A phenylalanine on a helix, followed closely by two acidic loop residues, stands out at this site on the DUF3297 domain-containing protein from Malikia. The binder was an antibody Fv. All structures and binding effects here were computed, and only experiments could confirm them.

Target: MSDNRPALPDHLSIDPRSPHHVAAVFEHDIGILFNGKDRSDVCEYCISEGWVKVPAGKTVDRKGFPLLIKLKGQVEVFYR

Starting Fv: VH: QVQLQQSGPELEKPGASVKISCKASGYNITHSIINWVKQSHGKSLEWIGLIYPFDGRTSYNQKFRGKATLTVDKSSSTAYMDLLSLTSEDSAVYFCARRRTMSMFFHYWGSGTPVTVSS VL: DIELTQSPAIMSASPGEKVTMTCSASSSVDSAHWYQQKSGTSPKRWIYDSSSLASGVPGRFSGSGSGNSYSLTISSVEAEDDATYYCQQSFYYPPTFGSGTKVEIK

Predicted starting complex, target first:
Amino acid sequence: MSDNRPALPDHLSIDPRSPHHVAAVFEHDIGILFNGKDRSDVCEYCISEGWVKVPAGKTVDRKGFPLLIKLKGQVEVFYR
Amino acid sequence: QVQLQQSGPELEKPGASVKISCKASGYNITHSIINWVKQSHGKSLEWIGLIYPFDGRTSYNQKFRGKATLTVDKSSSTAYMDLLSLTSEDSAVYFCARRRTMSMFFHYWGSGTPVTVSS
Amino acid sequence: DIELTQSPAIMSASPGEKVTMTCSASSSVDSAHWYQQKSGTSPKRWIYDSSSLASGVPGRFSGSGSGNSYSLTISSVEAEDDATYYCQQSFYYPPTFGSGTKVEIK
């Protein structure tokens, strides 16, 4: 086995201030299947609770980023 | 290997439009978010906007609304940027760049497309 | 938009010297990212989340900082480090880049 990349956690956030941010995994390309469909817009996921957070519509936060919405469903994660 | 191969140099007159391409290879373009960045001589890099190829959603830097239009053709694995109503201020090298699905850090950069607008 | 000011704009160094460049933000941001760009090429991922080295980046590079002030240090420069280095913030929309520090190795 030549894959020595760190295990992908159950809960992961792109936000560096989140307790769920794991910097080492972000050196690699992470793929996420949500209900069997590959999504490229996921900002946070939890496999065990079965959800992802994605940017929502045109509503923005104080920093100007789209607000995130939670979508419940089956989550599978992998390195590409 | 993941590669973002861009179309070649463009020379245009003021008032013209140009369409720049960014072909993704080594992966399925719908698995990424394609960003576009402008680099002018003597100026920093400027973020233009992004497109989600799997559904065509876009988000633009306000400075480039009305100047740039982002599209994608999933069947050819190619993202496009149209620049409208060119002026000398649009002379720059334009890059496409791929962020990781969960990070606003540009992991892969395209080859770059120089655009020169002459009078 | 958040303005990132890099200093110095241009510097010269001899092989083996330590160099440090800075990136100052117009407002407090959470982290900074860095790219290396060699003449005639595309930017290349270098440092992310202020201090994490991208894959393949030599250990002589380091990044640090918080709030308004971030830095990139090369502990002992080598000829291959001749490039322009750009910082980036992505805490506020839109993401913005610094003006660049060009490092010339003599």

Binder residues carry H: for the heavy chain or L: for the light chain, while target residues have no prefix. Numbering is sequential along each chain, without an antibody scheme.

The first trial combined L to P at position L:53 with A to L at position L:54, both in CDR-L2 and only grazing E27. Predicted binding was reduced. No reliable pose emerged, and such marginal contacts did not explain the loss, though proline may have strained the loop.

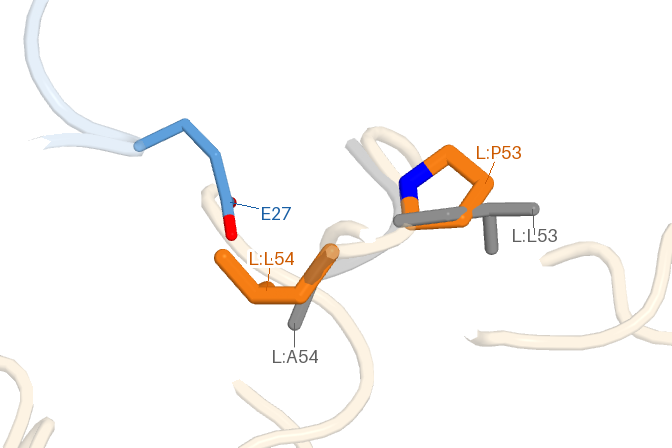
L to P at L:53 and A to L at L:54 near E27, overlaid on the earlier pose, with old side chains gray, new ones orange and target residues blue. Only one of the repeated predictions is pictured each time, with dashes for its possible hydrogen bonds; only those that persist from model to model count as bonds in the text.

Trial 2 made F to Y at position H:54 in CDR-H2 and R to L at position H:100 in CDR-H3. H:F54 had rested on S40 and D41, while H:R100 lay along F26, E27 and H28 and hydrogen-bonded to the F26 backbone. The modelled interface deteriorated. The variant could not be placed confidently, and neither substitution could be singled out.

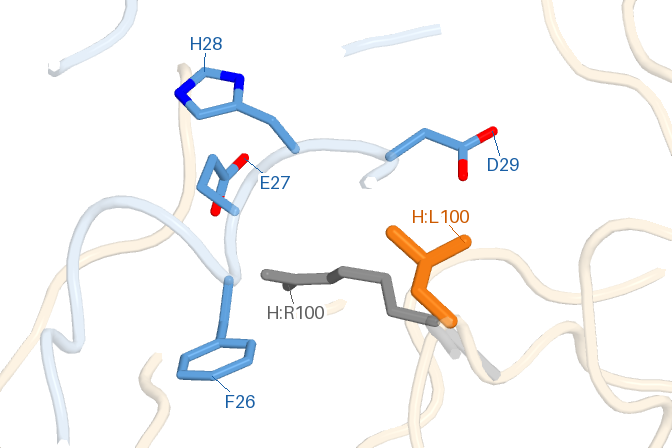
R to L at H:100 beside F26, E27, H28 and D29.

Next came Y to N at position H:108, which brushed D29, and A to K at position L:54, at the edge of E27. The pair was predicted to diminish binding sharply and gave no dependable pose. Lysine might seem suited to an acidic neighbor, but removing the tyrosine ring could have unsettled the base of CDR-H3.

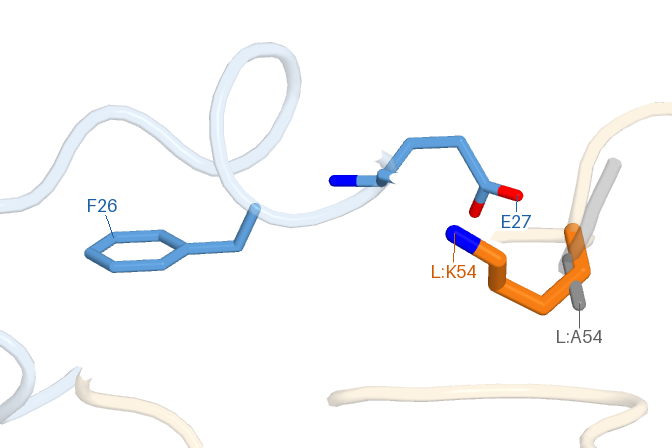
A to K at L:54 near F26 and E27, overlaid on the earlier pose.

Trial 4 paired M to I at position H:102 with L to R at position L:53. The CDR-H3 methionine had reached into a largely hydrophobic patch including L12, I14, F26, I32, V42, C43 and Y45, whereas L:L53 hardly met E27. Predicted binding was essentially unchanged, so the starting design stayed. In a shifted pose, isoleucine touched L12, F26, I30, C43 and Y45, and arginine found no steady partner. The patch apparently accepted another hydrophobic shape.

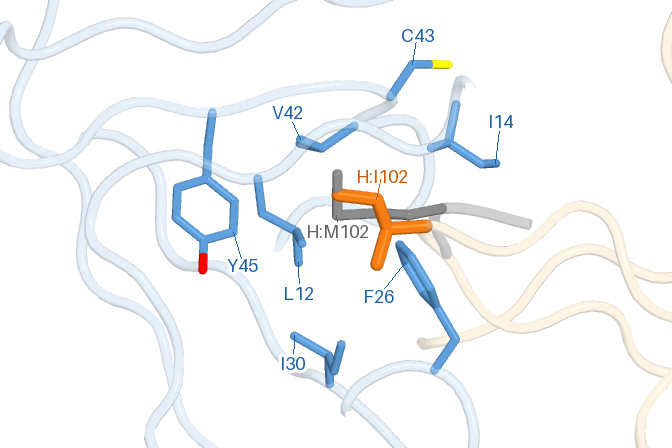
M to I at H:102 among L12, I14, F26, I30, V42, C43 and Y45.

Trial 5 introduced F to L at position H:54, over S40 and D41, and R to F at position H:57, where arginine formed a salt bridge with D41 despite lying near R39. Predicted binding was reduced, and the pose became uncertain. Giving up the salt bridge was a plausible cause, although it was never tested separately.

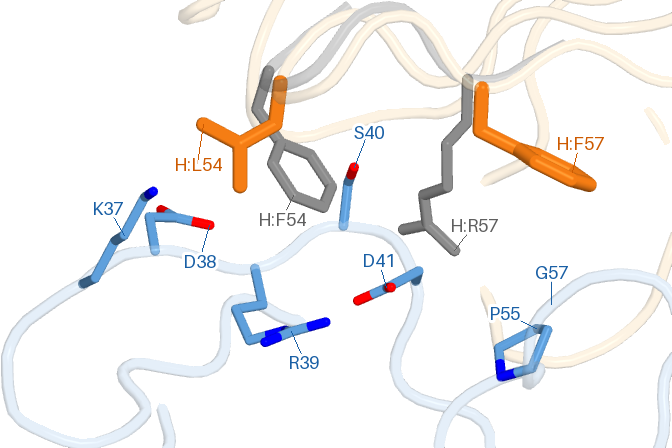
F to L at H:54 and R to F at H:57 near D38, R39, S40 and D41, overlaid on the earlier pose.

Trial 6 took F to Q at position H:54, again over S40 and D41, with M to L at position H:104, which had no steady target contact. These substitutions were predicted to boost binding greatly, and the variant became the best design so far. Glutamine hydrogen-bonded to the backbone of D38 and S40, and leucine reached I14, although hydrogen bonds from H:H31 to D38 and H:R100 to F26 were lost. A polar group on an exposed loop and a hydrophobic one against isoleucine both made chemical sense, so the credit could not be divided.

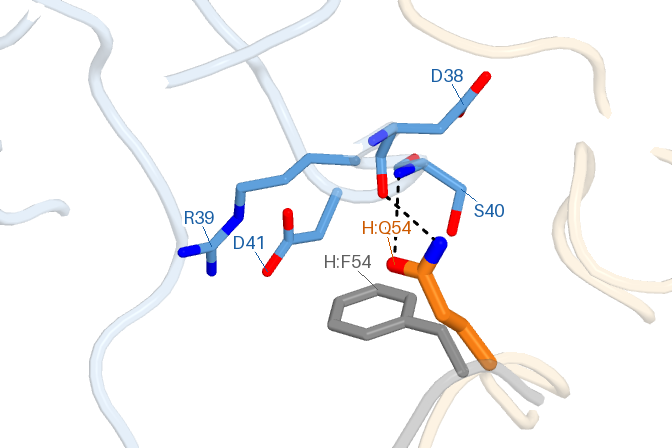
F to Q at H:54 beside D38, R39, S40 and D41.

In trial 7, T to N at position H:30, barely reaching S40, accompanied F to W at position L:91, a CDR-L3 residue lying against R17 and K63. The modelled interface deteriorated badly, leaving no trustworthy pose. Tryptophan may have been too bulky there, but the asparagine could also have contributed.

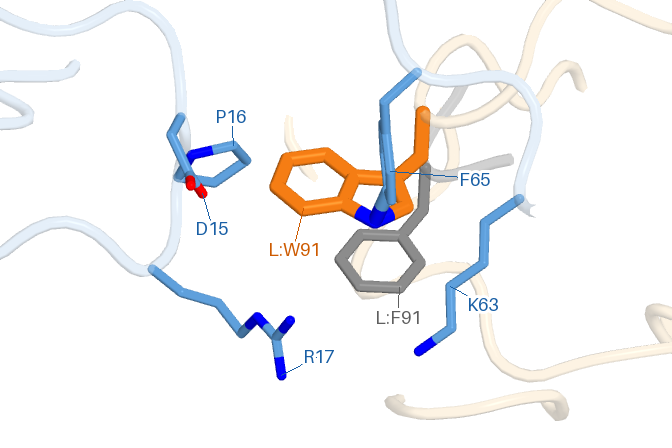
F to W at L:91 near D15, P16, R17, K63 and F65.

Trial 8 was a single substitution, S to D at position L:52, where serine just brushed A23. It was predicted to diminish binding severely. With no reliable pose to inspect, one possible explanation was repulsion from the target's E27 or the binder's own L:D49.

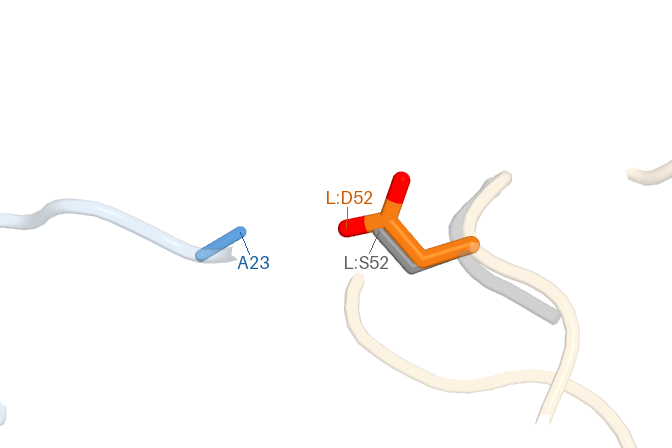
S to D at L:52 near A23, overlaid on the earlier pose.

Trial 9 joined Y to H at position H:52, which lay against D41, to D to N at position L:49, which hydrogen-bonded to H21. Predicted binding was greatly reduced. The Fv adopted a different pose, with histidine bonding to the A23 backbone and asparagine skimming D38 and S40. The two positions had roughly exchanged sides of the site, suggesting that at least one original residue helped set the orientation.

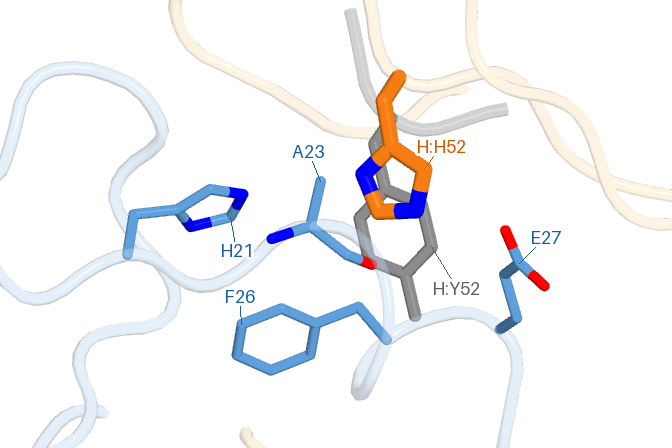
Y to H at H:52 near H21, A23, F26 and E27, with the old binder overlaid on the new pose.

Trial 10 made S to G at position H:32, on the fringe of S40, and D to Y at position L:30. That CDR-L1 aspartate had touched P16 and R17 while sitting close to the like-charged D15. Predicted binding improved, and both substitutions were carried forward. Tyrosine lay against R17, glycine remained peripheral, and nearby L:F91 gained F65 as L:Y93 lost its backbone bond to K63. Relief of repulsion from D15 seemed a likely reason, though glycine's share was unknown.

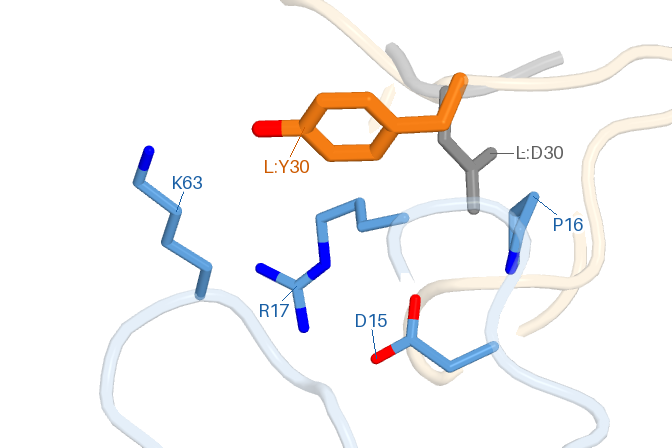
D to Y at L:30 beside D15, P16, R17 and K63.

Trial 11 combined R to S at position H:100 with D to W at position L:49. By then the arginine bonded to the E27 backbone and rested on H28 and D29, while the aspartate still bonded to H21. The modelled interface deteriorated. Serine hydrogen-bonded to D29, and tryptophan spread over P16, H21 and F26. These contacts presumably failed to make up for the lost packing on H28 or the lost bond to H21.

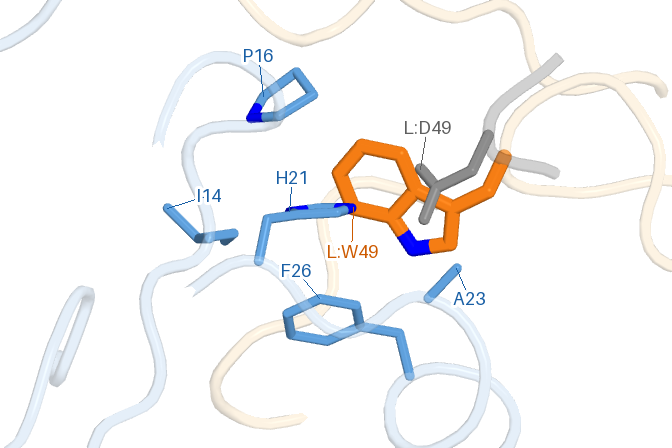
D to W at L:49 near I14, P16, H21, A23 and F26.

Trial 12 made R to L at position H:100 alone, removing the same bond to the E27 backbone. This was predicted to boost binding, giving a new best design so far. Leucine kept the packing on H28 and D29. Meanwhile H:F105 reached F26, H:H107 reached E27, and L:Y48 bonded to the A23 backbone, so a compact hydrophobic residue may have let its neighbors settle closer. The loss in trial 2 could therefore have come from the accompanying tyrosine or from the earlier background.

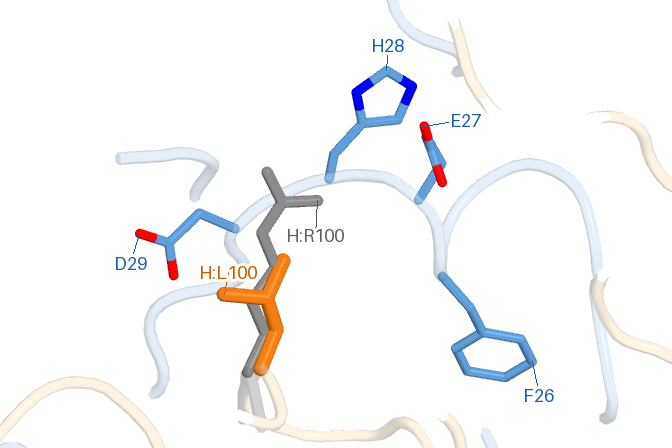
R to L at H:100 beside F26, E27, H28 and D29.

Trial 13 brought Q to K at position H:54, replacing the donor to the D38 and S40 backbone, and S to M at position L:31, against P16. Predicted binding held steady, and neither was kept. Lysine lay against D38 without those hydrogen bonds, and methionine stayed on P16. Polar character at H:54 may thus have mattered more than the exact bonds.

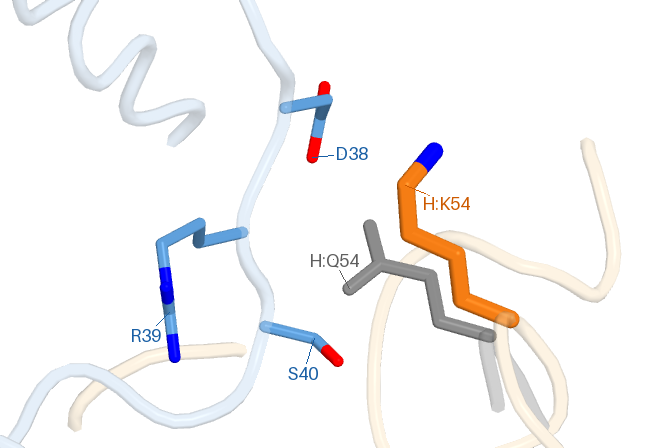
Q to K at H:54 beside D38, R39 and S40.

Trial 14 paired T to W at position H:58, scarcely touching K58, with D to Y at position L:49, which bonded to H21 and touched A23. The modelled interface was about as good as before, and the pair was dropped. Tryptophan rested on K58 and tyrosine on H21 and F26. New packing possibly offset the lost hydrogen bond, which was evidently dispensable in this combination.

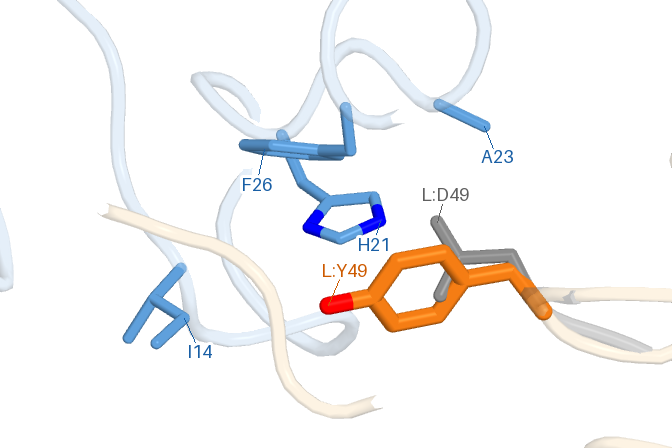
D to Y at L:49 near I14, H21, A23 and F26.

Trial 15 was Y to G at position L:92, whose CDR-L3 ring lay against K63 and F65. Predicted binding was drastically reduced. Glycine made no steady contact, the pose shifted, and H:F105, L:S31 and L:F91 lost F26, P16 and D15, respectively. The tyrosine probably braced a wider area than it touched, and glycine may also have loosened the loop.

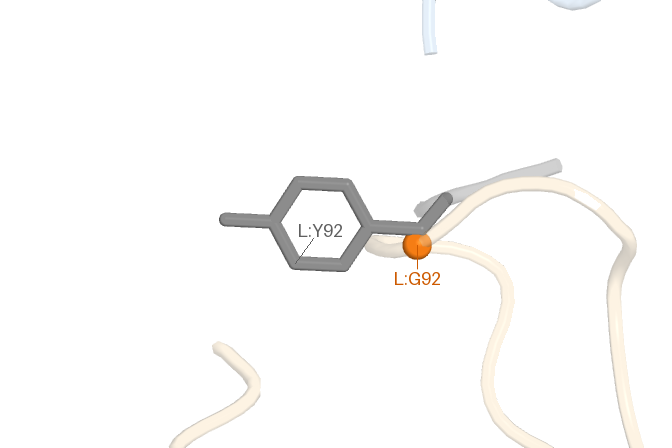
Y to G at L:92, with the old binder overlaid on the new pose.

Trial 16 made T to L at position H:58 and S to Y at position L:52, which only grazed K58 and A23, respectively. There was no clear change in predicted binding, and neither was adopted. Leucine stayed marginal, while tyrosine settled against A23. Room for a ring suggested that charge, more than size, had been the problem in trial 8.

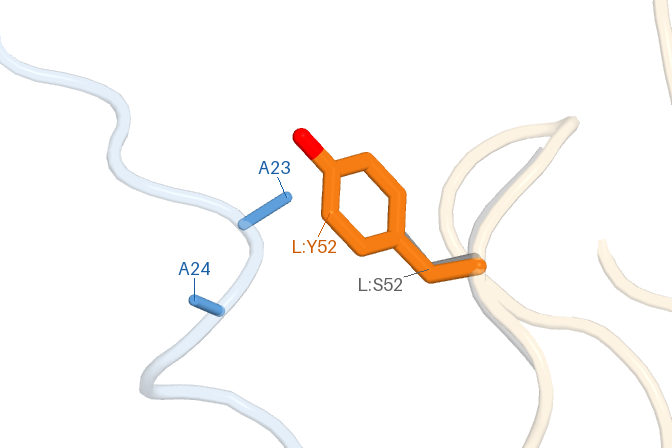
S to Y at L:52 near A23 and A24.

Trial 17 combined Y to N at position L:30, then touching P16 and R17, with S to G at position L:31, also on P16. Predicted binding was about the same, so the best design so far stood. Asparagine hydrogen-bonded to D15 and kept R17, while glycine lost contact. This fitted the idea that L:30 mainly benefited from being uncharged.

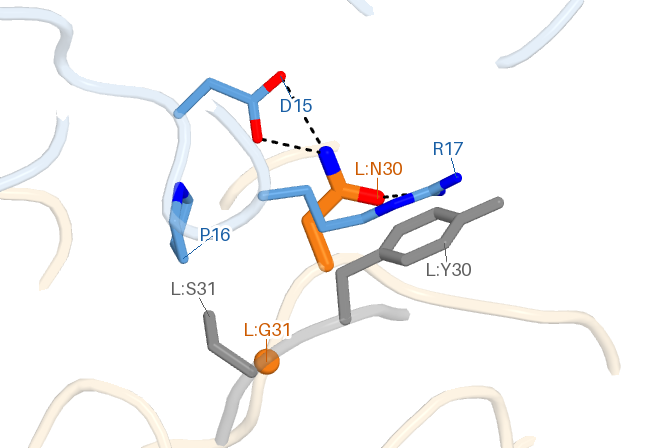
Y to N at L:30 and S to G at L:31 beside D15, P16 and R17.

The best design overall came from trial 12 and carried H:G32, H:Q54, H:L100, H:L104 and L:Y30. Its interface was modelled confidently, and its predicted binding was greatly improved over the start.

Final Fv: VH: QVQLQQSGPELEKPGASVKISCKASGYNITHGIINWVKQSHGKSLEWIGLIYPQDGRTSYNQKFRGKATLTVDKSSSTAYMDLLSLTSEDSAVYFCARRLTMSLFFHYWGSGTPVTVSS VL: DIELTQSPAIMSASPGEKVTMTCSASSSVYSAHWYQQKSGTSPKRWIYDSSSLASGVPGRFSGSGSGNSYSLTISSVEAEDDATYYCQQSFYYPPTFGSGTKVEIK

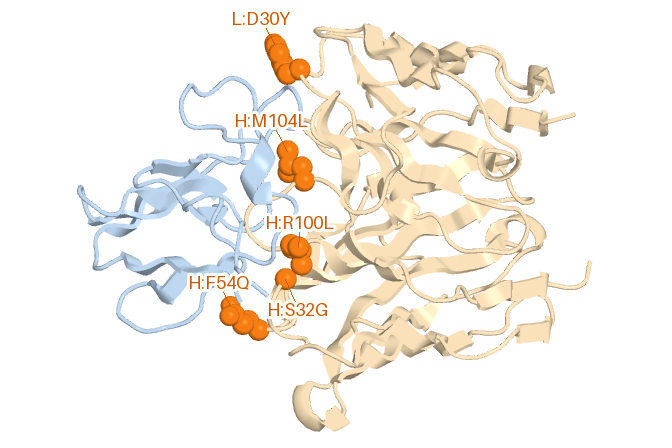
The final complex, with the target pale blue, the binder pale orange and substituted side chains as orange spheres.

For this target, the predictions favored a hydrophobic CDR-H3, with methionine or isoleucine at H:102 in the patch around L12 and Y45, leucine at H:100 over H28 and D29, and H:L104 and H:F105 against I14 and F26. Around it, the best model placed H:R57, H:R98 and L:R45 in salt bridges with D41, D29 and E27. The predictions also favored a polar residue at H:54 by D38, a neutral one at L:30 by D15, and keeping L:Y92 on K63 and F65.

The clearest things to avoid were aspartate at L:52 and glycine at L:92. Paired substitutions gave weaker warnings against enlarging L:F91, replacing H:Y52 or H:R57, and disturbing L:A54 or H:Y108. Extra bulk at the rim, at H:58 or L:52, brought no predicted gain.